# Fitting a minibinder to a ChrR-like cupin domain-containing protein

An arginine stood out at this site, a long, charged side chain on a helix otherwise rich in leucine. It belonged to the target, a ChrR-like cupin domain-containing protein from Acidobacteriota, and it faced a three-helix minibinder of 64 residues. All structures and binding effects described here were computed, not measured.

Target sequence: MTMKKLIMLALLLASVRLAGAEETKSFRLRSSSLPWQAMELPGVPKGVQQRVLHDQKDKKLISAIVKFPKGYREPRHYHTTCGHSLYILKGRLHSPEGDLTPGMFIYSAINERHGPFTAMEETELLFYTDGPFDFIVEDTNPVSK

Starting binder: SRFLLAVIDELTRLLMEAMRTGEHRAGLQRMLRVARKGEAEAMDPKDKATLRGLAEIVEDMLNN

Here is the predicted structure of the unmutated complex.
């Protein structure tokens, strides 16, 4: 009798899991419940952390909270396969066109050069792409300085 | 939702362990604690209701 009830509970959990998977097309989460992970992408200087909010692998679209440590420098760069959006949550990024501070939204279009950026303090931002992400540093020729 | 699925996976793990070891009551008590915590932490009302229902089922099994 007790074993039969346990088996029925297992079947219920499996059914809830299947129904939940179908409902995961729409979801909510609290970003502070997610771990910080190293962001290690080709060309991106090390030291960036992320909390992945939504990774649509089949569409190669990503949304994440991104954290730059104080002093982090992102070189001038562009993207060949996406534009991307930033919304500054905390901190300050310095750029040649002015500082990026909390409450600012920044869209960088495909092929448009932007940066360099320097994190003047620890900075957190919402980041999301409209296409597959790549990272092309504008000056990769050390002789051309 | 990713939160609900994570809680369901932990509940499933606890249940399988309880069935394997024969420690059914202790396993159900751990499951009740996990389900109640998940209910309290859920931000989505549907997830909250689902976890509340699961907690009530586990609690009923402990009392019968």
């Amino acid at each position: 009798m007790t074993m039969k009830k346990l088996i029925m509970l297992a079947l219920l959990l499996a059914s809830v899991r299947l129904a939940g998977a179908e409902e995961t097309k729409s979801f909510r989460l609290r970003s502070s419940s997610l771990p910080w992970q190293a962001m290690e992408l080709p060309g991106v200087p090390k030291g960036v952390q992320q909390r992945v909010l939504h990774d649509q692998k089949d569409k190669k679209l990503i949304s994440a909270i991104v954290k730059f440590p104080k002093g982090y420098r992102e070189p001038r760069h562009y993207h060949t396969t996406c534009g991307h959006s930033l919304y500054i949550l905390k901190g300050r990024l310095h750029s040649p066109e002015g500082d990026l501070t909390p409450g600012m939204f920044i869209y960088s279009a495909i092929n448009e050069r932007h940066g360099p950026f320097t994190a003047m303090e620890e900075t957190e931002l919402l980041f999301y792409t409209d296409g597959p992400f790549d990272f092309i540093v504008e000056d990769t020729n050390p002789v051309s300085k | 939702s990713r939160f609900l699925l994570a809680v369901i996976d932990e509940l499933t793990r606890l249940l399988m362990e309880a069935m394997r070891t024969g420690e059914h009551r202790a396993g159900l008590q751990r499951m009740l604690r996990v389900a109640r915590k998940g209910e309290a932490e859920a931000m989505d009302p549907k997830d909250k209701a689902t976890l509340r229902g699961l907690a009530e089922i586990v609690e009923d099994m402990l009392n019968n």

That arginine, target R17, formed a salt bridge with binder D9. Hydrophobic binder side chains covered the target's L6, L9 and L13, while the start of binder helix 1 reached a target strand at L53. Each trial was compared with the parent sequence, the best design up to that point.

## Along the target's leucine-rich helix

Trial 1 combined L15M and V58Y. Binder L15 had packed against target L9 and A10, and V58 had grazed target L9. The pair yielded a binder predicted to be looser. The variant could not be placed reliably, so its contacts were unknown, though a bulky tyrosine may have crowded the interface.

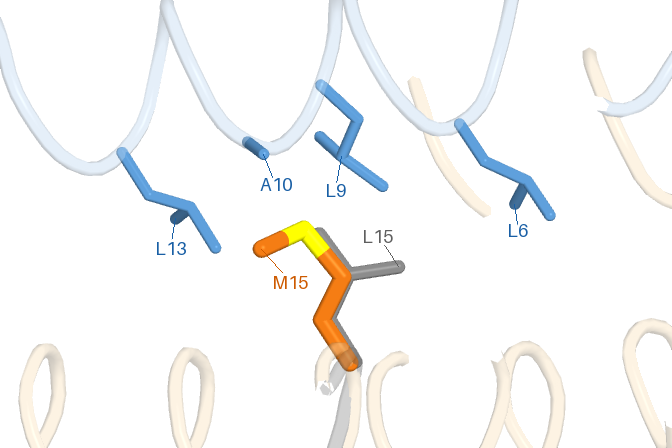
L15M, overlaid on the earlier pose near target L6, L9, A10 and L13, with the old side chain gray, the new one orange and target residues blue. In every panel, a dashed line is a polar contact in that particular model; the text goes by what most predictions agree on, which may be fewer bonds.

Trial 2 made R2Q and L5V. Binder R2 had hydrogen-bonded to the backbone of target L53, and L5 had rested on target R17, G20 and A21. The predicted outcome for target engagement was an improvement, and both mutations were carried forward. Q2 settled against target F27, H54 and D55, while V5 kept the leucine's partners. Shorter side chains may have fitted more snugly, though neither was tested alone.

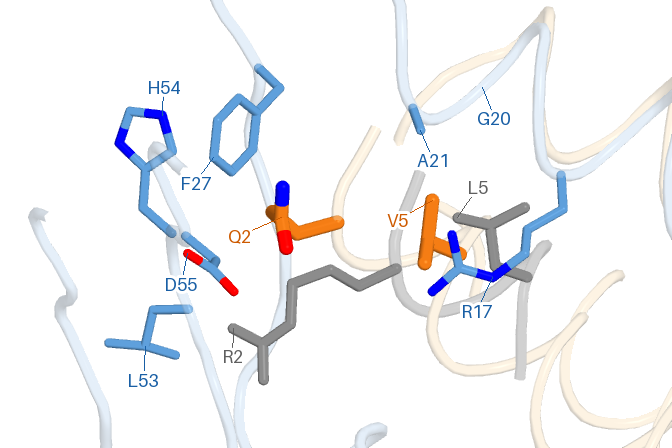
R2Q and L5V with target R17, A21, F27, H54 and D55.

## Around target S33 and P35

Trial 3 paired F3Y with M43K. Binder F3 had packed on target L29, S33 and L34, and M43 on target R28 and L29. Together they left predicted binding essentially unchanged and were not kept. Y3 only brushed target S33, K43 found no stable partner, and binder E41 lost its hold on S33. The contacts did not explain why these losses cost so little.

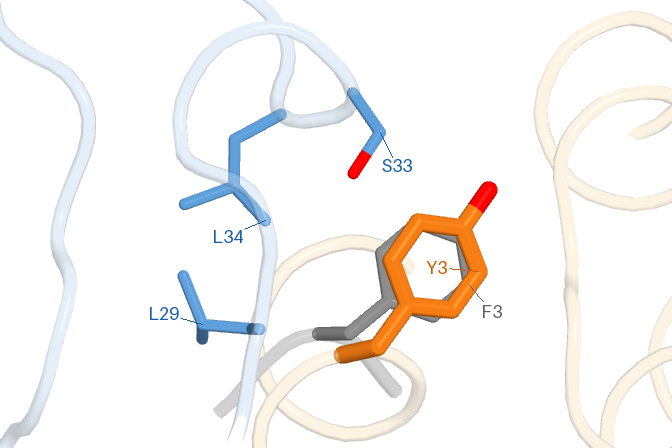
F3Y beside target L29, S33 and L34.

Trial 4 introduced E41G, removing a glutamate that had packed against and hydrogen-bonded to target S33. Predicted affinity was greatly improved, and the mutation joined the parent sequence. G41 only skimmed target R30 and S33, but binder S1 gained a backbone hydrogen bond with target E22. Perhaps the glutamate's bulk, or the cost of stripping water from its charge, had outweighed its hydrogen bond.

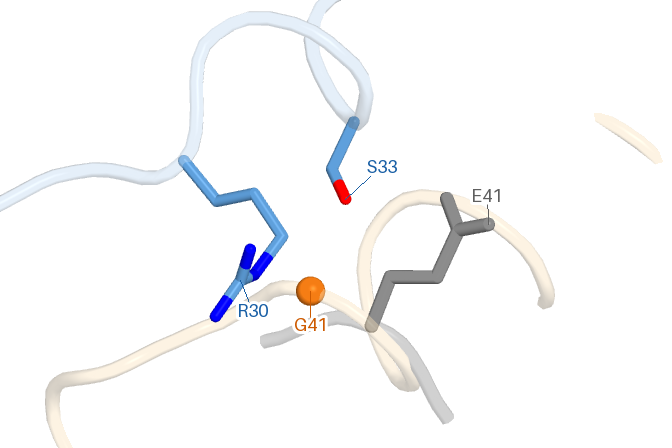
E41G near target R30 and S33.

Trial 5 tested E10Y and L28A, where binder E10 had touched target P35 and L28 had touched target M1. These yielded a far looser binder in the prediction. Y10 reached target Q37 as well as P35, A28 still met M1, and the bond from binder S1 to target E22 disappeared. Alanine may have left helix 2 poorly supported, but the tyrosine could equally have been responsible.

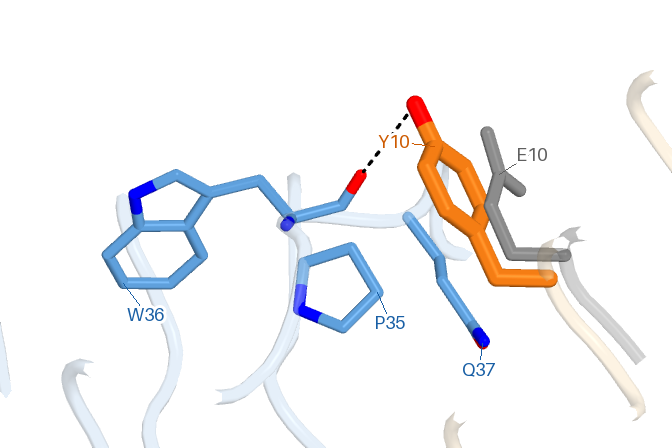
E10Y beside target P35, W36 and Q37.

## On and near target R17

Trial 6 made Q2E and V5I. Binder Q2 had lain against target F27 and H54 and bonded to the L53 backbone, while V5 had contacted target R17 and A21. The computed outcome was a large loss. E2 kept the packing but bonded to the backbone of target D55, and I5 added target G20. A negative charge near an aspartate, or extra bulk at position 5, could have been the cause.

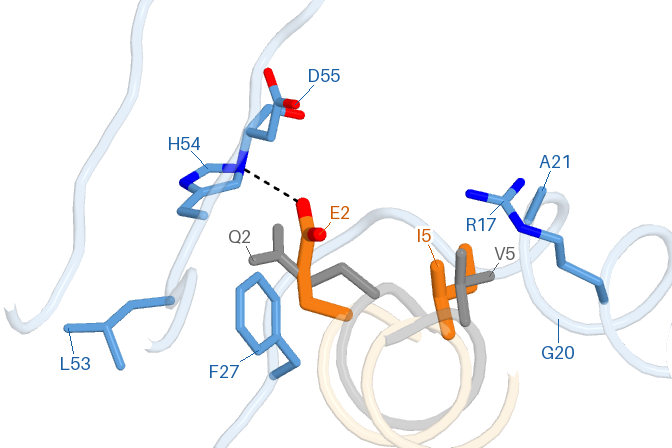
Q2E and V5I with target R17, G20, F27, H54 and D55.

In trial 7, D9M replaced the binder aspartate that paired with target R17. This weakened predicted binding. M9 packed against the arginine but could not balance its charge, and the S1 bond to target E22 was lost. As a lone mutation, it suggested that hydrophobic contact was a poor substitute for the salt bridge.

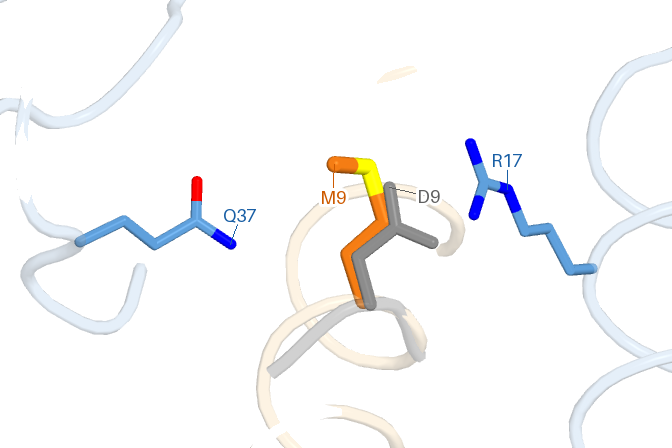
D9M with target R17 and Q37.

Trial 8 combined I8E and L28I. Binder I8 had nestled among target L13, V16 and R17, and L28 had met target M1. The expected affinity was severely compromised. Both positions kept their partners, and E8 even added a salt bridge to R17, although binder V5 lost target A21. Burying a carboxylate beside leucine and valine probably cost more than the bridge repaid, but L28I may have contributed.

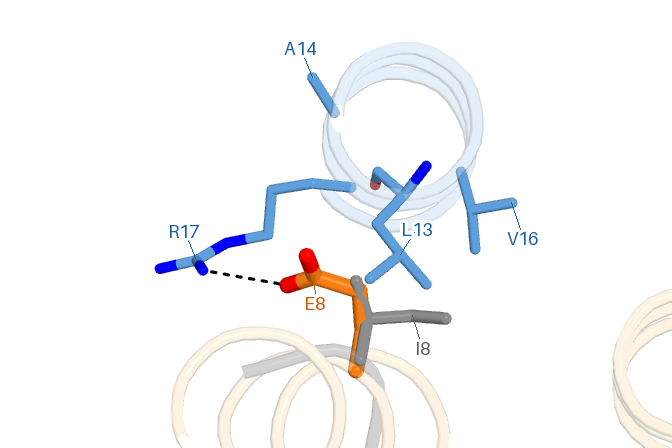
I8E among target L13, V16 and R17.

## The binder's loop and its neighboring helices

Trial 9 made K46Q in binder helix 3, where the lysine had no lasting contact with the target. It yielded a binder predicted to match the parent sequence and was not retained. Q46 also stayed clear of the target. The bond from binder S1 to target E22 vanished again, so its loss alone was unlikely to explain the earlier setbacks.

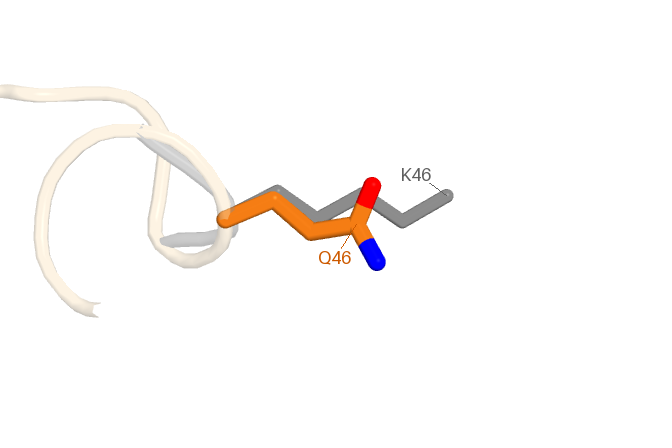
K46Q, with no target residue near enough to draw.

Trial 10 paired F3Y with M43L. Binder F3 had packed on target L29, S33 and L34, and M43 on target R28 and L29. The modelled outcome was an improvement, and both mutations entered the parent sequence. Y3 kept both leucines and hydrogen-bonded to S33, L43 kept the methionine's partners, and binder V34 gained target P35. Tyrosine may have needed a hydrophobic neighbor at position 43, though E41G had also been added since trial 3.

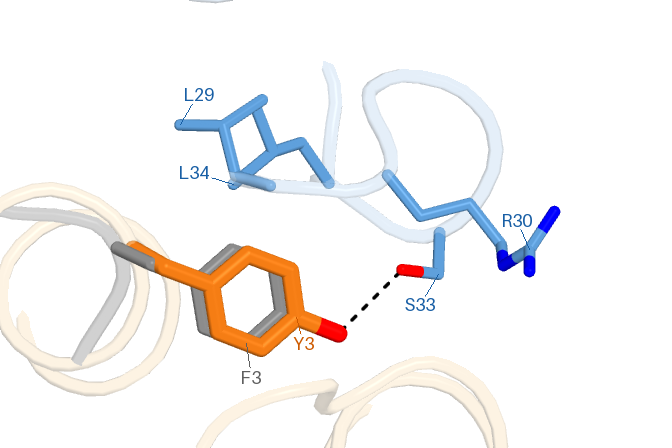
F3Y with target L29, R30, S33 and L34.

Trial 11 tested Q2H and V5Q. Binder Q2 had packed on target F27 and H54 and now bonded to the D55 backbone, while V5 touched target R17 and A21. The pair weakened predicted binding. H2 kept the packing without the hydrogen bond, Q5 added a bond to the R17 backbone, and binder A6 lost its bond to target Q37. The new bond apparently could not offset those lost.

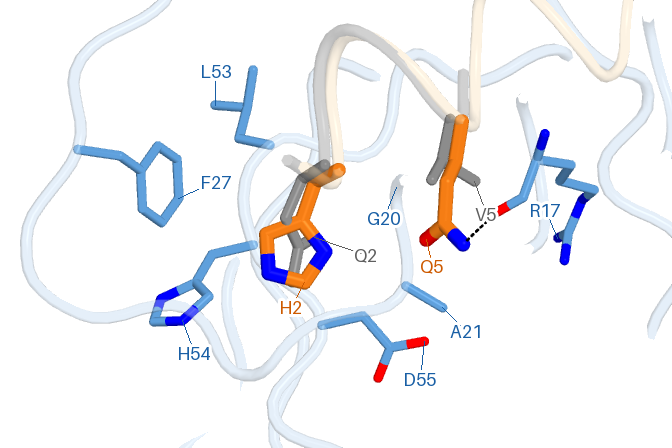
Q2H and V5Q with target R17, A21, F27, H54 and D55.

Trial 12 introduced Y3R and L43F. Binder Y3 had bonded to target S33 and packed on L29 and L34, while L43 had rested on target R28 and L29. Computed affinity fell sharply. R3 reached target F27 but made no bond to S33, and F43 extended to target R30. A charge among leucines, or an oversized ring in the loop, may have disturbed the fit.

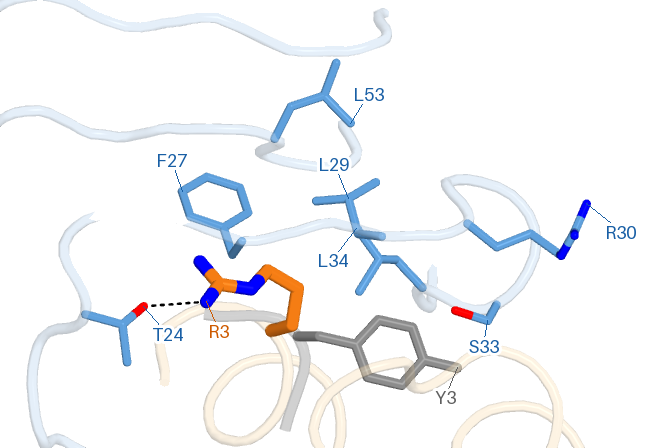
Y3R with target F27, L29, S33 and L34.

Trial 13 made A6N and G41E. Binder A6 had bonded through its backbone to target Q37, and G41 had skimmed target R30 and S33. These yielded a much looser predicted binder. N6 added contacts with target L34 and V52, and E41 reclaimed S33 while binder Y3 lost its bond there. As in trial 4, glutamate appeared unfavorable, though A6N could have shared the blame.

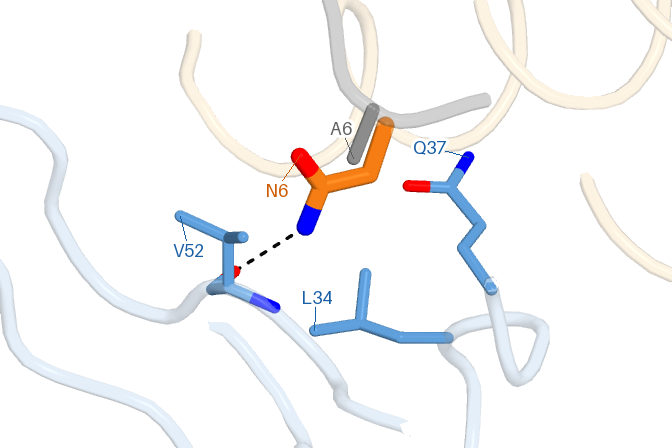
A6N with target L34, Q37 and V52.

## The core and rim of the interface

Trial 14 made I8V, shortening the binder side chain that lay on target L13, V16 and R17. The predicted outcome was no real change, so isoleucine stayed. V8 lost V16, but binder L4 picked it up. A slightly smaller hydrophobic residue seemed acceptable here.

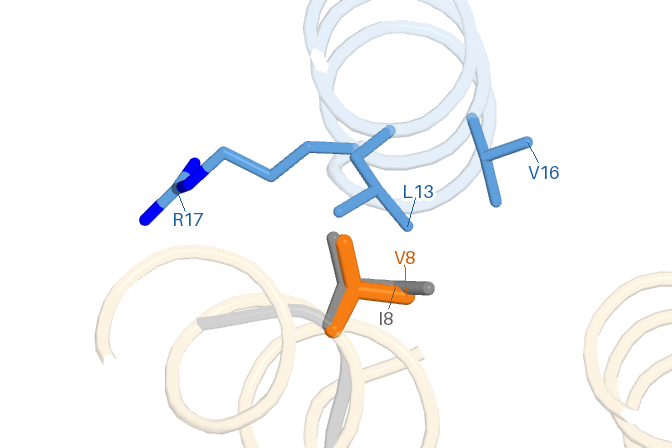
I8V among target L13, V16 and R17.

Trial 15 combined A6E and V7A. Binder A6 had made its backbone bond to target Q37, and V7 had grazed target P35. They greatly weakened modelled binding. E6 formed a salt bridge with target K57, but A7 lost contact, and binder Q2 and Y3 lost their hydrogen bonds to the target. Helix 1 had probably shifted, through either mutation.

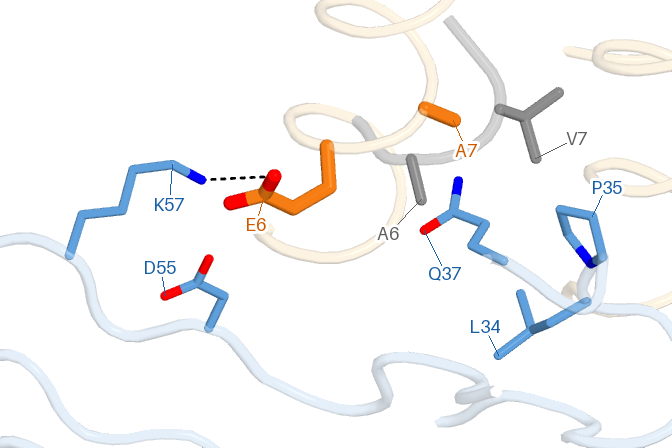
A6E and V7A with target L34, P35, Q37 and K57.

Trial 16 tested G38S and V58I, at binder positions that had lightly touched target S33 and L9, respectively. Predicted affinity was conserved, and neither was kept. S38 bonded to the S33 backbone and I58 remained marginal, while binder M31 lost target L9 and binder K37 lost S33. The gains and losses may have cancelled.

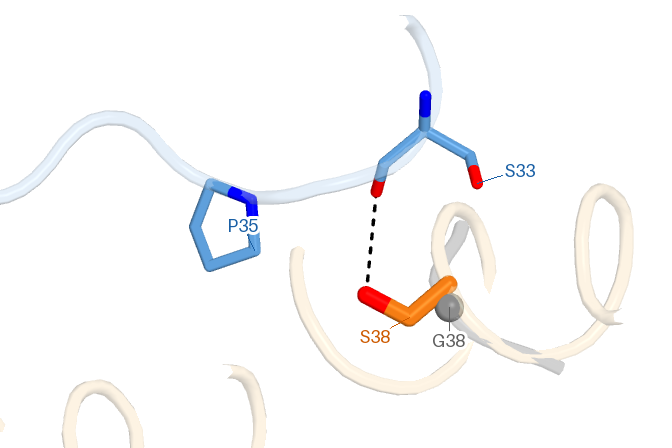
G38S beside target S33 and P35.

Trial 17 paired S1D with V7A. Binder S1 had made backbone bonds with target G20 and E22, and V7 had brushed target P35. The pair yielded a binder expected to be far looser. D1 bonded to target G20 and E23, bringing its charge close to that glutamate, while A7 lost contact and binder Y3 lost its S33 bond. Repulsion was plausible, but V7A, shared with trial 15, was also suspect.

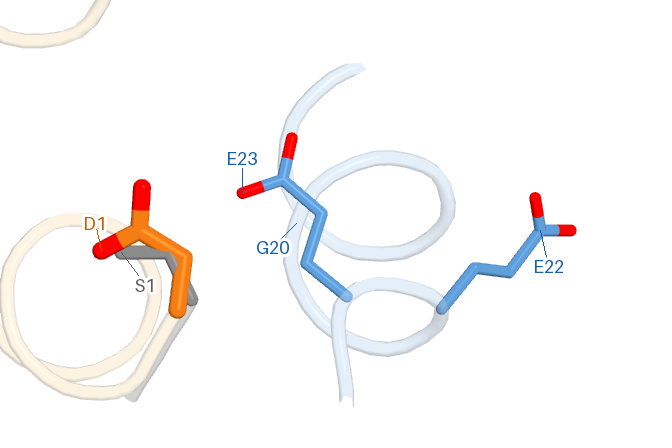
S1D with target G20, E22 and E23.

Trial 18 made D9N and T50S. Binder D9 had formed the salt bridge with target R17, and T50 had grazed target V16. The computed outcome was a loss. N9 offered R17 only a hydrogen bond, and S50 remained peripheral. Together with D9M, this pointed to the value of the negative charge.

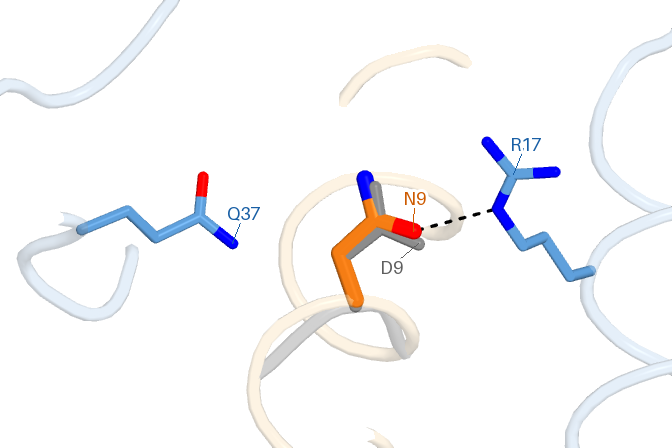
D9N with target R17 and Q37.

Trial 19 introduced Y3H and E10D. Binder Y3 had packed on target L29 and L34 and bonded to S33, while E10 had touched target P35. They weakened predicted binding substantially. D10 kept P35, but H3 scarcely reached the tyrosine's partners, and binder Q2 and A6 lost their hydrogen bonds to the target. The smaller, more polar ring probably filled this patch poorly, though E10D was not tested separately.

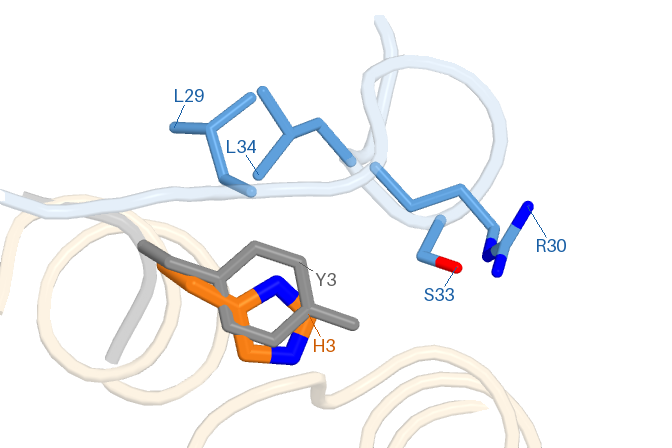
Y3H with target L29, S33 and L34.

## What the target wants from a binder

The best design came from trial 10 and carried R2Q, F3Y, L5V, E41G and M43L. It had a confidently modelled interface and was predicted to bind far better than the starting binder.

Final binder: SQYLVAVIDELTRLLMEAMRTGEHRAGLQRMLRVARKGEAGALDPKDKATLRGLAEIVEDMLNN

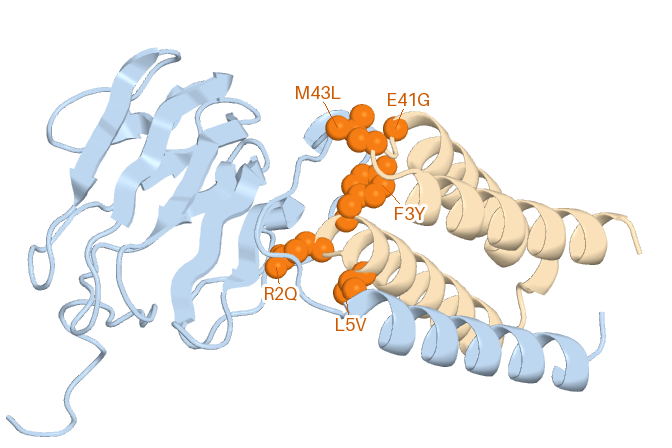
The final complex, with the target pale blue, the binder pale orange and side chains that differ from the start as orange spheres.

The predictions favored a hydrophobic face against the target's leucine-rich helix, supplied by binder I8, L11, L15, M19, L28, M31, L54 and M61, although several of these were never varied. At target R17, they favored aspartate at binder position 9, with compact hydrophobic residues at 5 and 8. Neutral glutamine at binder position 2 suited target F27, H54 and D55. Around target L29, S33 and L34, the preferred binder combination was tyrosine at 3, leucine at 43 and glycine at 41.

The predictions argued against glutamate at binder position 41 and against removing the charge at 9. With less certainty, because the mutations came in pairs, they also disfavored acidic residues at binder positions 1, 2 and 8, larger side chains at 6, alanine at 7 and replacements for L28. An added hydrogen bond or salt bridge was no guarantee of better predicted binding, especially when neighboring contacts gave way.